A lysine stands at the edge of an otherwise largely hydrophobic, helical site on the target, a t-SNARE coiled-coil homology domain-containing protein. Facing it is a minibinder of 64 residues. All structures and binding outcomes here are computed predictions, and none comes from an assay.

Target sequence: MAELQLQMLLEEKIPSGKRALIESDQNLAQVTDFCEDNYIQATDKRKALEETKAHTTQPLASAAYQINALANKVLHLLDIQASQLRRMESSINHLSQTVDIHKEKVARRKIGILTTNKNTSRTHKIIATCKYGAPCKVYSKTF

Starting binder: NILKQFLRFASQILRRSDNPAAKRLERRIRRTAAARDDDDDDAETVRLAISFMLELVDIPLEDA

That lysine, K18, forms a salt bridge with binder D58, while target D25 pairs with binder R47. The binder's third helix lays V46, I50, M53, L54 and V57 along the site, and its first helix adds I2, F9 and I13. Each mutant is compared with the parent sequence, meaning the best design so far.

## Mutant 1: positions 49 and 57

The predicted verdict on A49V with V57A is much worse binding. Binder A49 grazes target I67 in the parent, and V57 rests against target K18 and L70. The mutant cannot be placed reliably, so crowding at 49 and lost packing at 57 both remain possible.

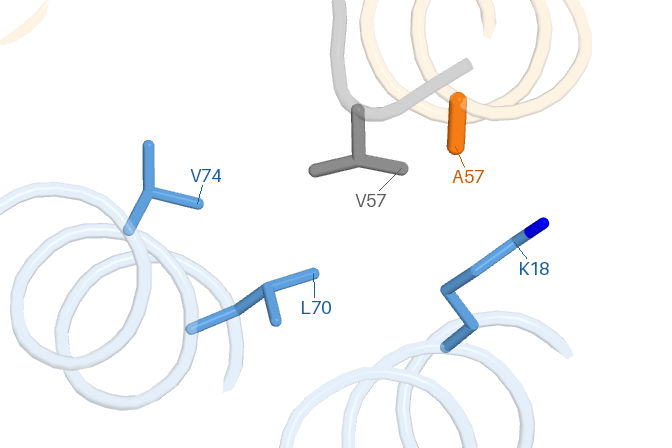
V57A overlaid on the parent pose near target K18, L70 and V74, with the old side chain gray, the new one orange and target residues blue. Only one of the repeated predictions is pictured each time, with dashes for its possible hydrogen bonds; the description keeps to bonds found in a majority of the models.

## Mutant 2: positions 2 and 53

Computationally, the binder carrying I2D and M53A binds far less favorably than the parent. Binder I2 normally meets target A64, while M53 spans target L21, L70 and A71. No dependable pose emerges, and I cannot separate the added charge from the shortened side chain.

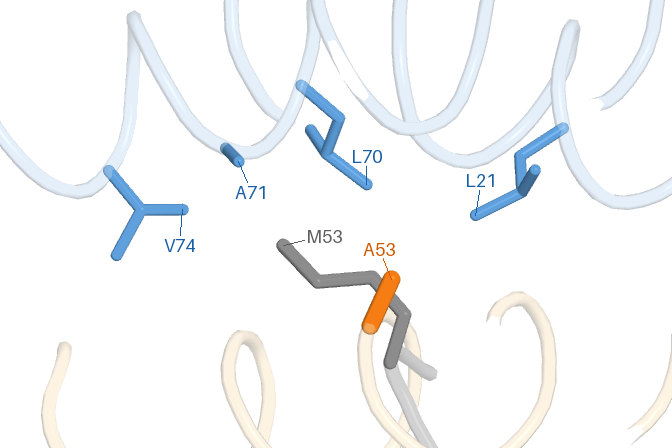
M53A beside target L21, L70, A71 and V74.

## Mutant 3: positions 46 and 53

For modelled binding, V46Y with M53V is very harmful. Binder V46 sits against target L28 and L60, where tyrosine may be too bulky, and valine at 53 branches close to the helix backbone. Both explanations are guesses, since the mutant's placement is uncertain.

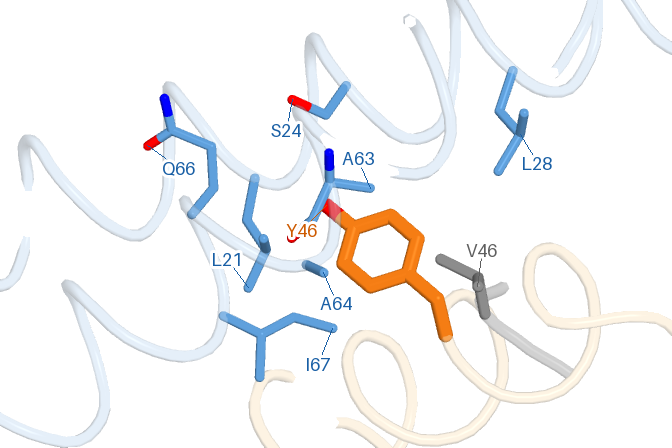
V46Y overlaid on the parent pose, with target L21, L28, A63 and I67 nearby.

## Mutant 4: positions 12 and 61

With Q12R and L61E, predicted binding worsens sharply and the pose becomes unreliable. Binder Q12 has no lasting partner in the parent, and L61 only brushes target V74 and L78. A carboxylate may be unwelcome beside those hydrophobic residues.

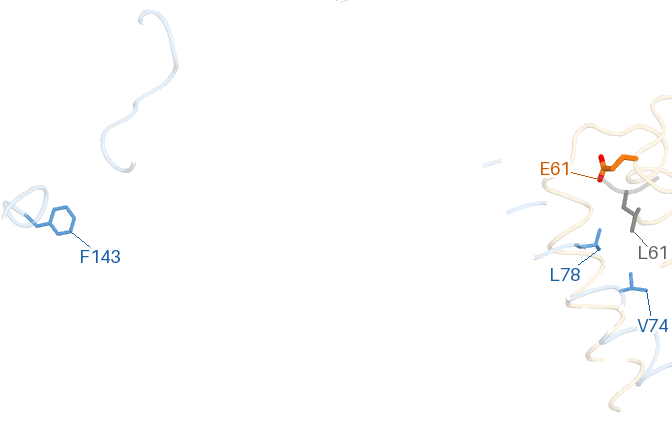
L61E near target V74, L78 and F143.

## Mutant 5: positions 2 and 41

The binder carrying I2G and D41Y is computed to bind far worse, without a trustworthy pose. Glycine removes the side chain that meets target A64 and may loosen the first helix. Tyrosine replaces a loop aspartate that only skims target L60.

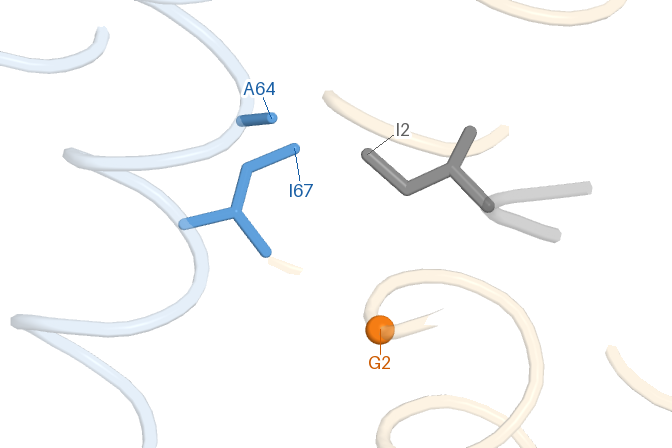
I2G overlaid on the parent pose beside target A64 and I67.

## Mutant 6: positions 17, 47 and 62

Together, S17E, R47N and E62T are predicted to be very harmful, leaving the pose unresolved. Binder S17 has no regular partner, and E62 hardly reaches target Q81. I suspect R47N, because asparagine cannot keep the salt bridge to target D25 and offers less chain to lay against L28 and A29.

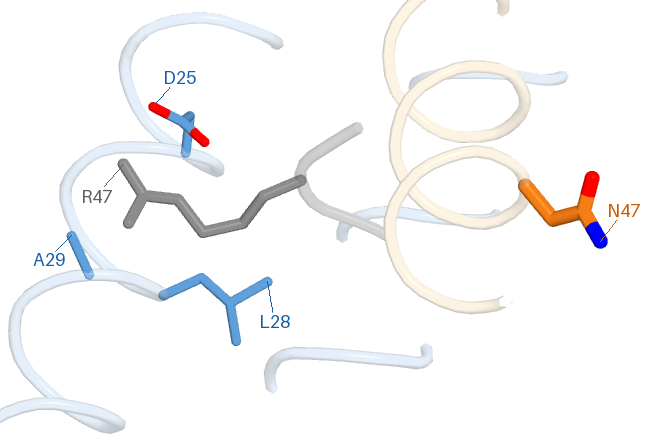
R47N overlaid on the parent pose near target D25, L28 and A29.

## Mutant 7: positions 42 and 43

The computed verdict on D42Q with A43R is much weaker binding. In the parent, binder D42 grazes target L60, and A43 lightly meets target L28, T32 and L60. A long, charged arginine may fit poorly there, though no reliable pose shows it.

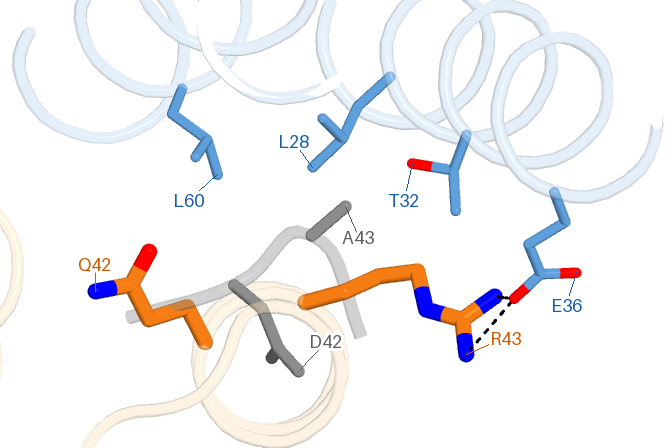
A43R and D42Q beside target L28, T32, E36 and L60.

## Mutant 8: positions 2, 15 and 41

Computationally, the binder with I2T, R15D and D41Y compares very unfavorably with the parent. The pose moves, and Y41 settles against target L60 while T2 loses target A64. Binder position 15 stays out of contact. The new loop contact apparently cannot offset what the combination costs.

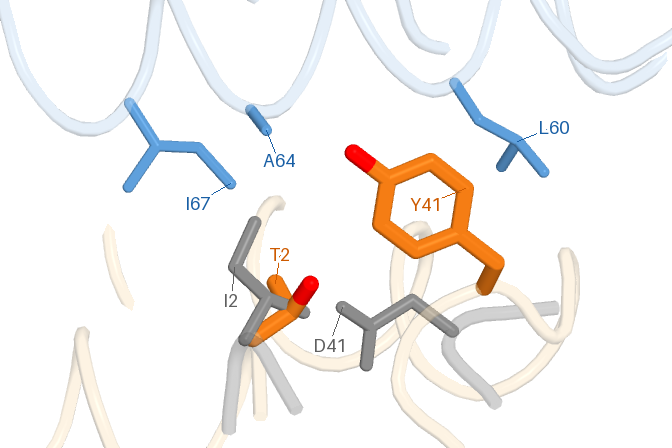
I2T and D41Y with target L60, A64 and I67.

## Mutant 9: positions 2 and 43

For predicted binding, I2L with A43H is strongly detrimental. Histidine engages target L28, T32 and L60 more fully than alanine does, but the binder shifts and L2 only skims target A64. The ring may gain its contacts by displacing the binder.

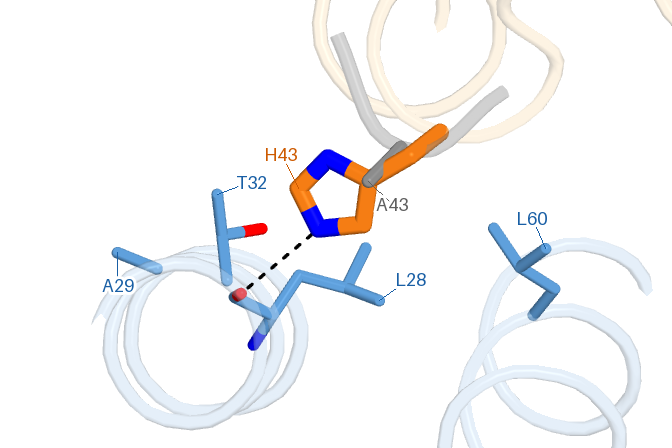
A43H among target L28, A29, T32 and L60.

## Mutant 10: positions 9 and 50

With F9I and I50A, predicted binding improves. Binder I9 keeps target A71 but gives up V74 and L75, while A50 keeps target D25 and I67 but releases L21. The pose adjusts, bringing binder F6 onto target I67 and binder I13 onto target A71 and V74. Smaller side chains may let their neighbors seat better, although neither change is tested alone. Both carry forward into the parent sequence.

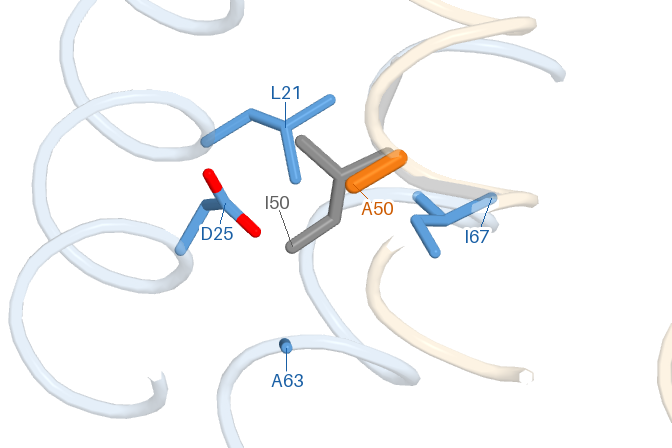
I50A beside target L21, D25, A63 and I67.

## Mutant 11: positions 43 and 57

The binder carrying A43V and V57A is modelled to bind far less well than the new parent. V43 extends its position's contact from target L28 to T32 and L60, and A57 still meets target K18 and L70. These contacts do not explain the drop.

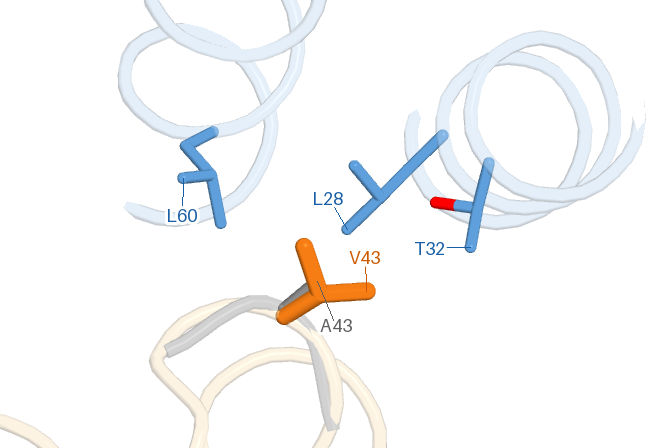
A43V with target L28, T32 and L60.

## Mutant 12: positions 13 and 53

Combining I13V with M53F is very harmful to computed binding. In the parent, binder I13 covers target A71, V74, L75 and L78, and M53 lies among target L21, I67, L70 and A71. Valine may fall short, or the rigid ring may crowd the interface; the pose is too uncertain to tell.

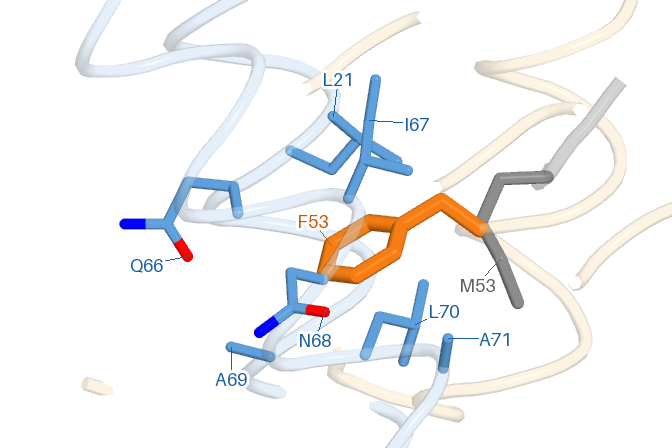
M53F overlaid on the parent pose near target L21, I67, L70 and A71.

## Mutant 13: positions 18 and 54

The predicted verdict on D18V with L54S is much worse binding. Binder loop position 18 has no consistent partner either way. Binder L54 nestles against target K18, L21 and I22, whereas serine merely grazes the first two in an altered pose. Lost hydrophobic packing is the likely cost.

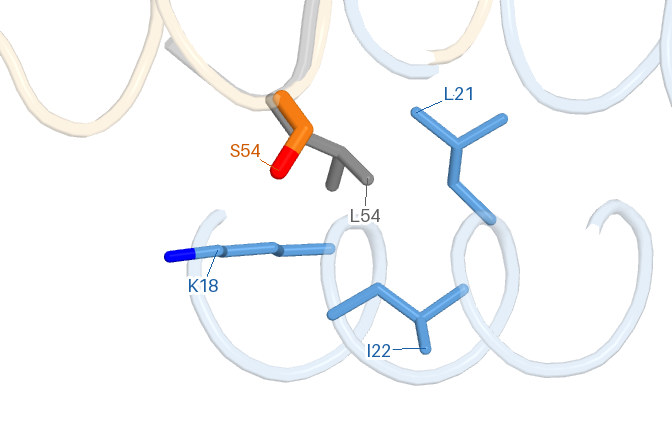
L54S beside target K18, L21 and I22.

## Mutant 14: positions 9 and 13

Computationally, the binder with I9S and I13A fares far worse than the parent and finds no convincing pose. Both isoleucines contact target A71, and I13 also reaches target V74, L75 and L78. Trimming both probably strips away much of the first helix's hydrophobic face.

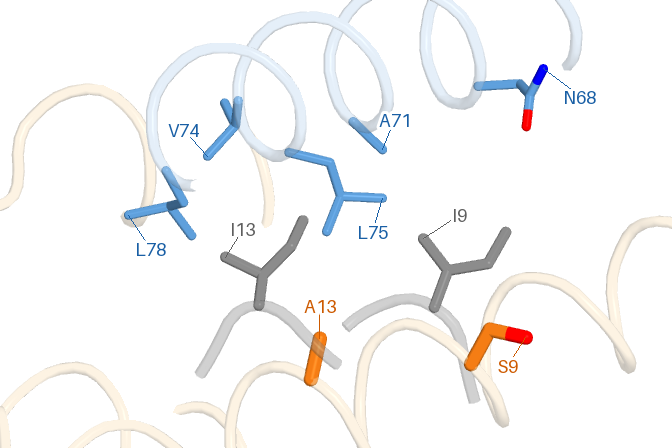
I13A and I9S overlaid on the parent pose near target A71, V74, L75 and L78.

## Mutant 15: positions 47 and 49

For expected binding, R47V with A49Q is highly damaging. Valine cannot form the salt bridge to target D25, and glutamine puts a larger, polar group near target I67. The placement is doubtful, so either change could be responsible.

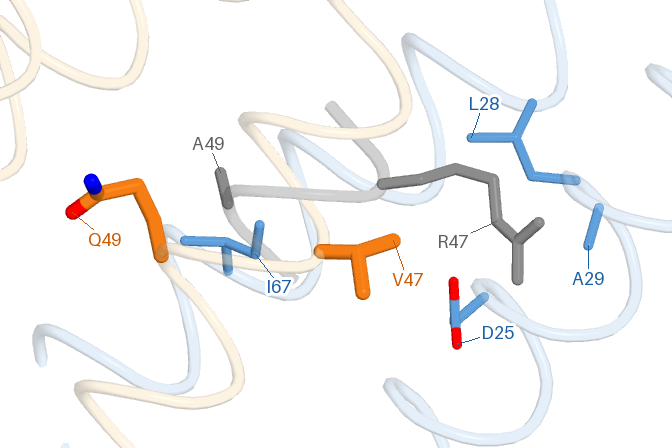
R47V and A49Q with target D25, L28, A29 and I67.

## Mutant 16: positions 9 and 62

With I9V and E62D, modelled binding worsens greatly. Binder I9 sits firmly on target A71, but V9 only brushes A71 and L75. Binder D62 gains a faint contact with target Q81. Valine may be just too short, though the second change clouds that reading.

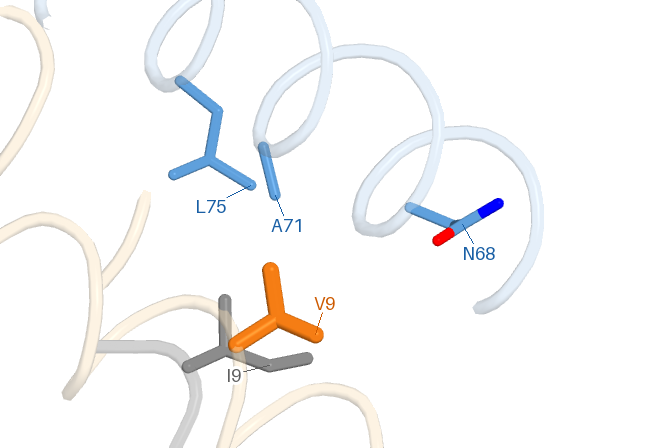
I9V beside target N68, A71 and L75.

## Mutant 17: positions 43, 53 and 60

The binder carrying A43V, M53A and P60A is computed to bind more favorably than the parent, and all three changes are kept. V43 engages target L28, T32 and L60, while A53 retains only light contact with target L21, I67 and L70. A60 now grazes target V74, and removing proline may steady the helix. Binder F6 gains target A71 as I13 loses it, and binder L56 gains target V74.

No single change can claim the credit. Still, A43V and M53A are tolerated here, which casts suspicion on their earlier partners, V57A and I2D, although the backgrounds differ.

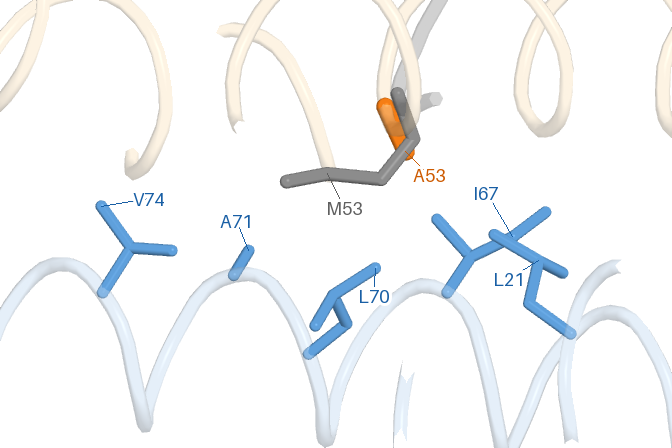
M53A among target L21, I67, L70, A71 and V74.

## What the target wants

The best design is mutant 17, which carries F9I, A43V, I50A, M53A and P60A. It is predicted to bind far better than the start, with a confidently modelled interface.

Final binder: NILKQFLRIASQILRRSDNPAAKRLERRIRRTAAARDDDDDDVETVRLAASFALELVDIALEDA

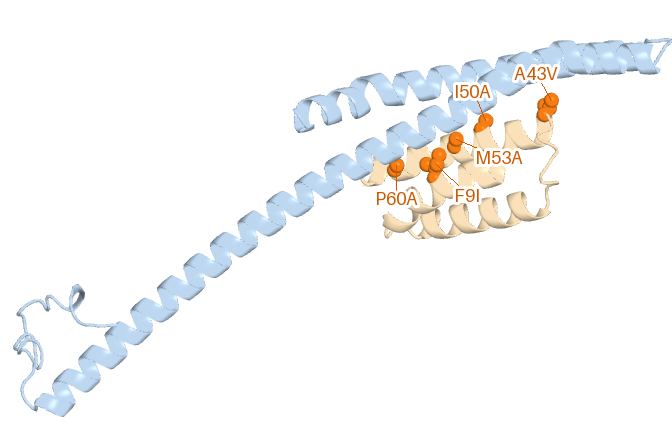
The final complex, with the target pale blue, the binder pale orange and side chains that differ from the start as orange spheres.

The predictions favor a hydrophobic face across two helices, bordered by salt bridges. On the binder's third helix, valines at 43 and 46 cover target L28 and L60, L54 meets target L21 and I22, and V57 meets target K18 and L70. On the first helix, I2 lies against target A64, F6 and I9 share target A71, and I13 covers target V74, L75 and L78. Binder R47, D58 and R16 pair with target D25, K18 and D79 respectively, and R16 also hydrogen-bonds to the backbone of target L78.

At the center, the favored combinations have alanines at binder 50 and 53, which may leave room for neighbors to engage. The predictions disfavor combinations that shorten I9, I13, L54 or V57, replace I2 or R47, put a charge at 61, enlarge 49, or add large side chains such as rings at 43, 46 or 53. Since every mutant carries several changes, each of these preferences remains an inference.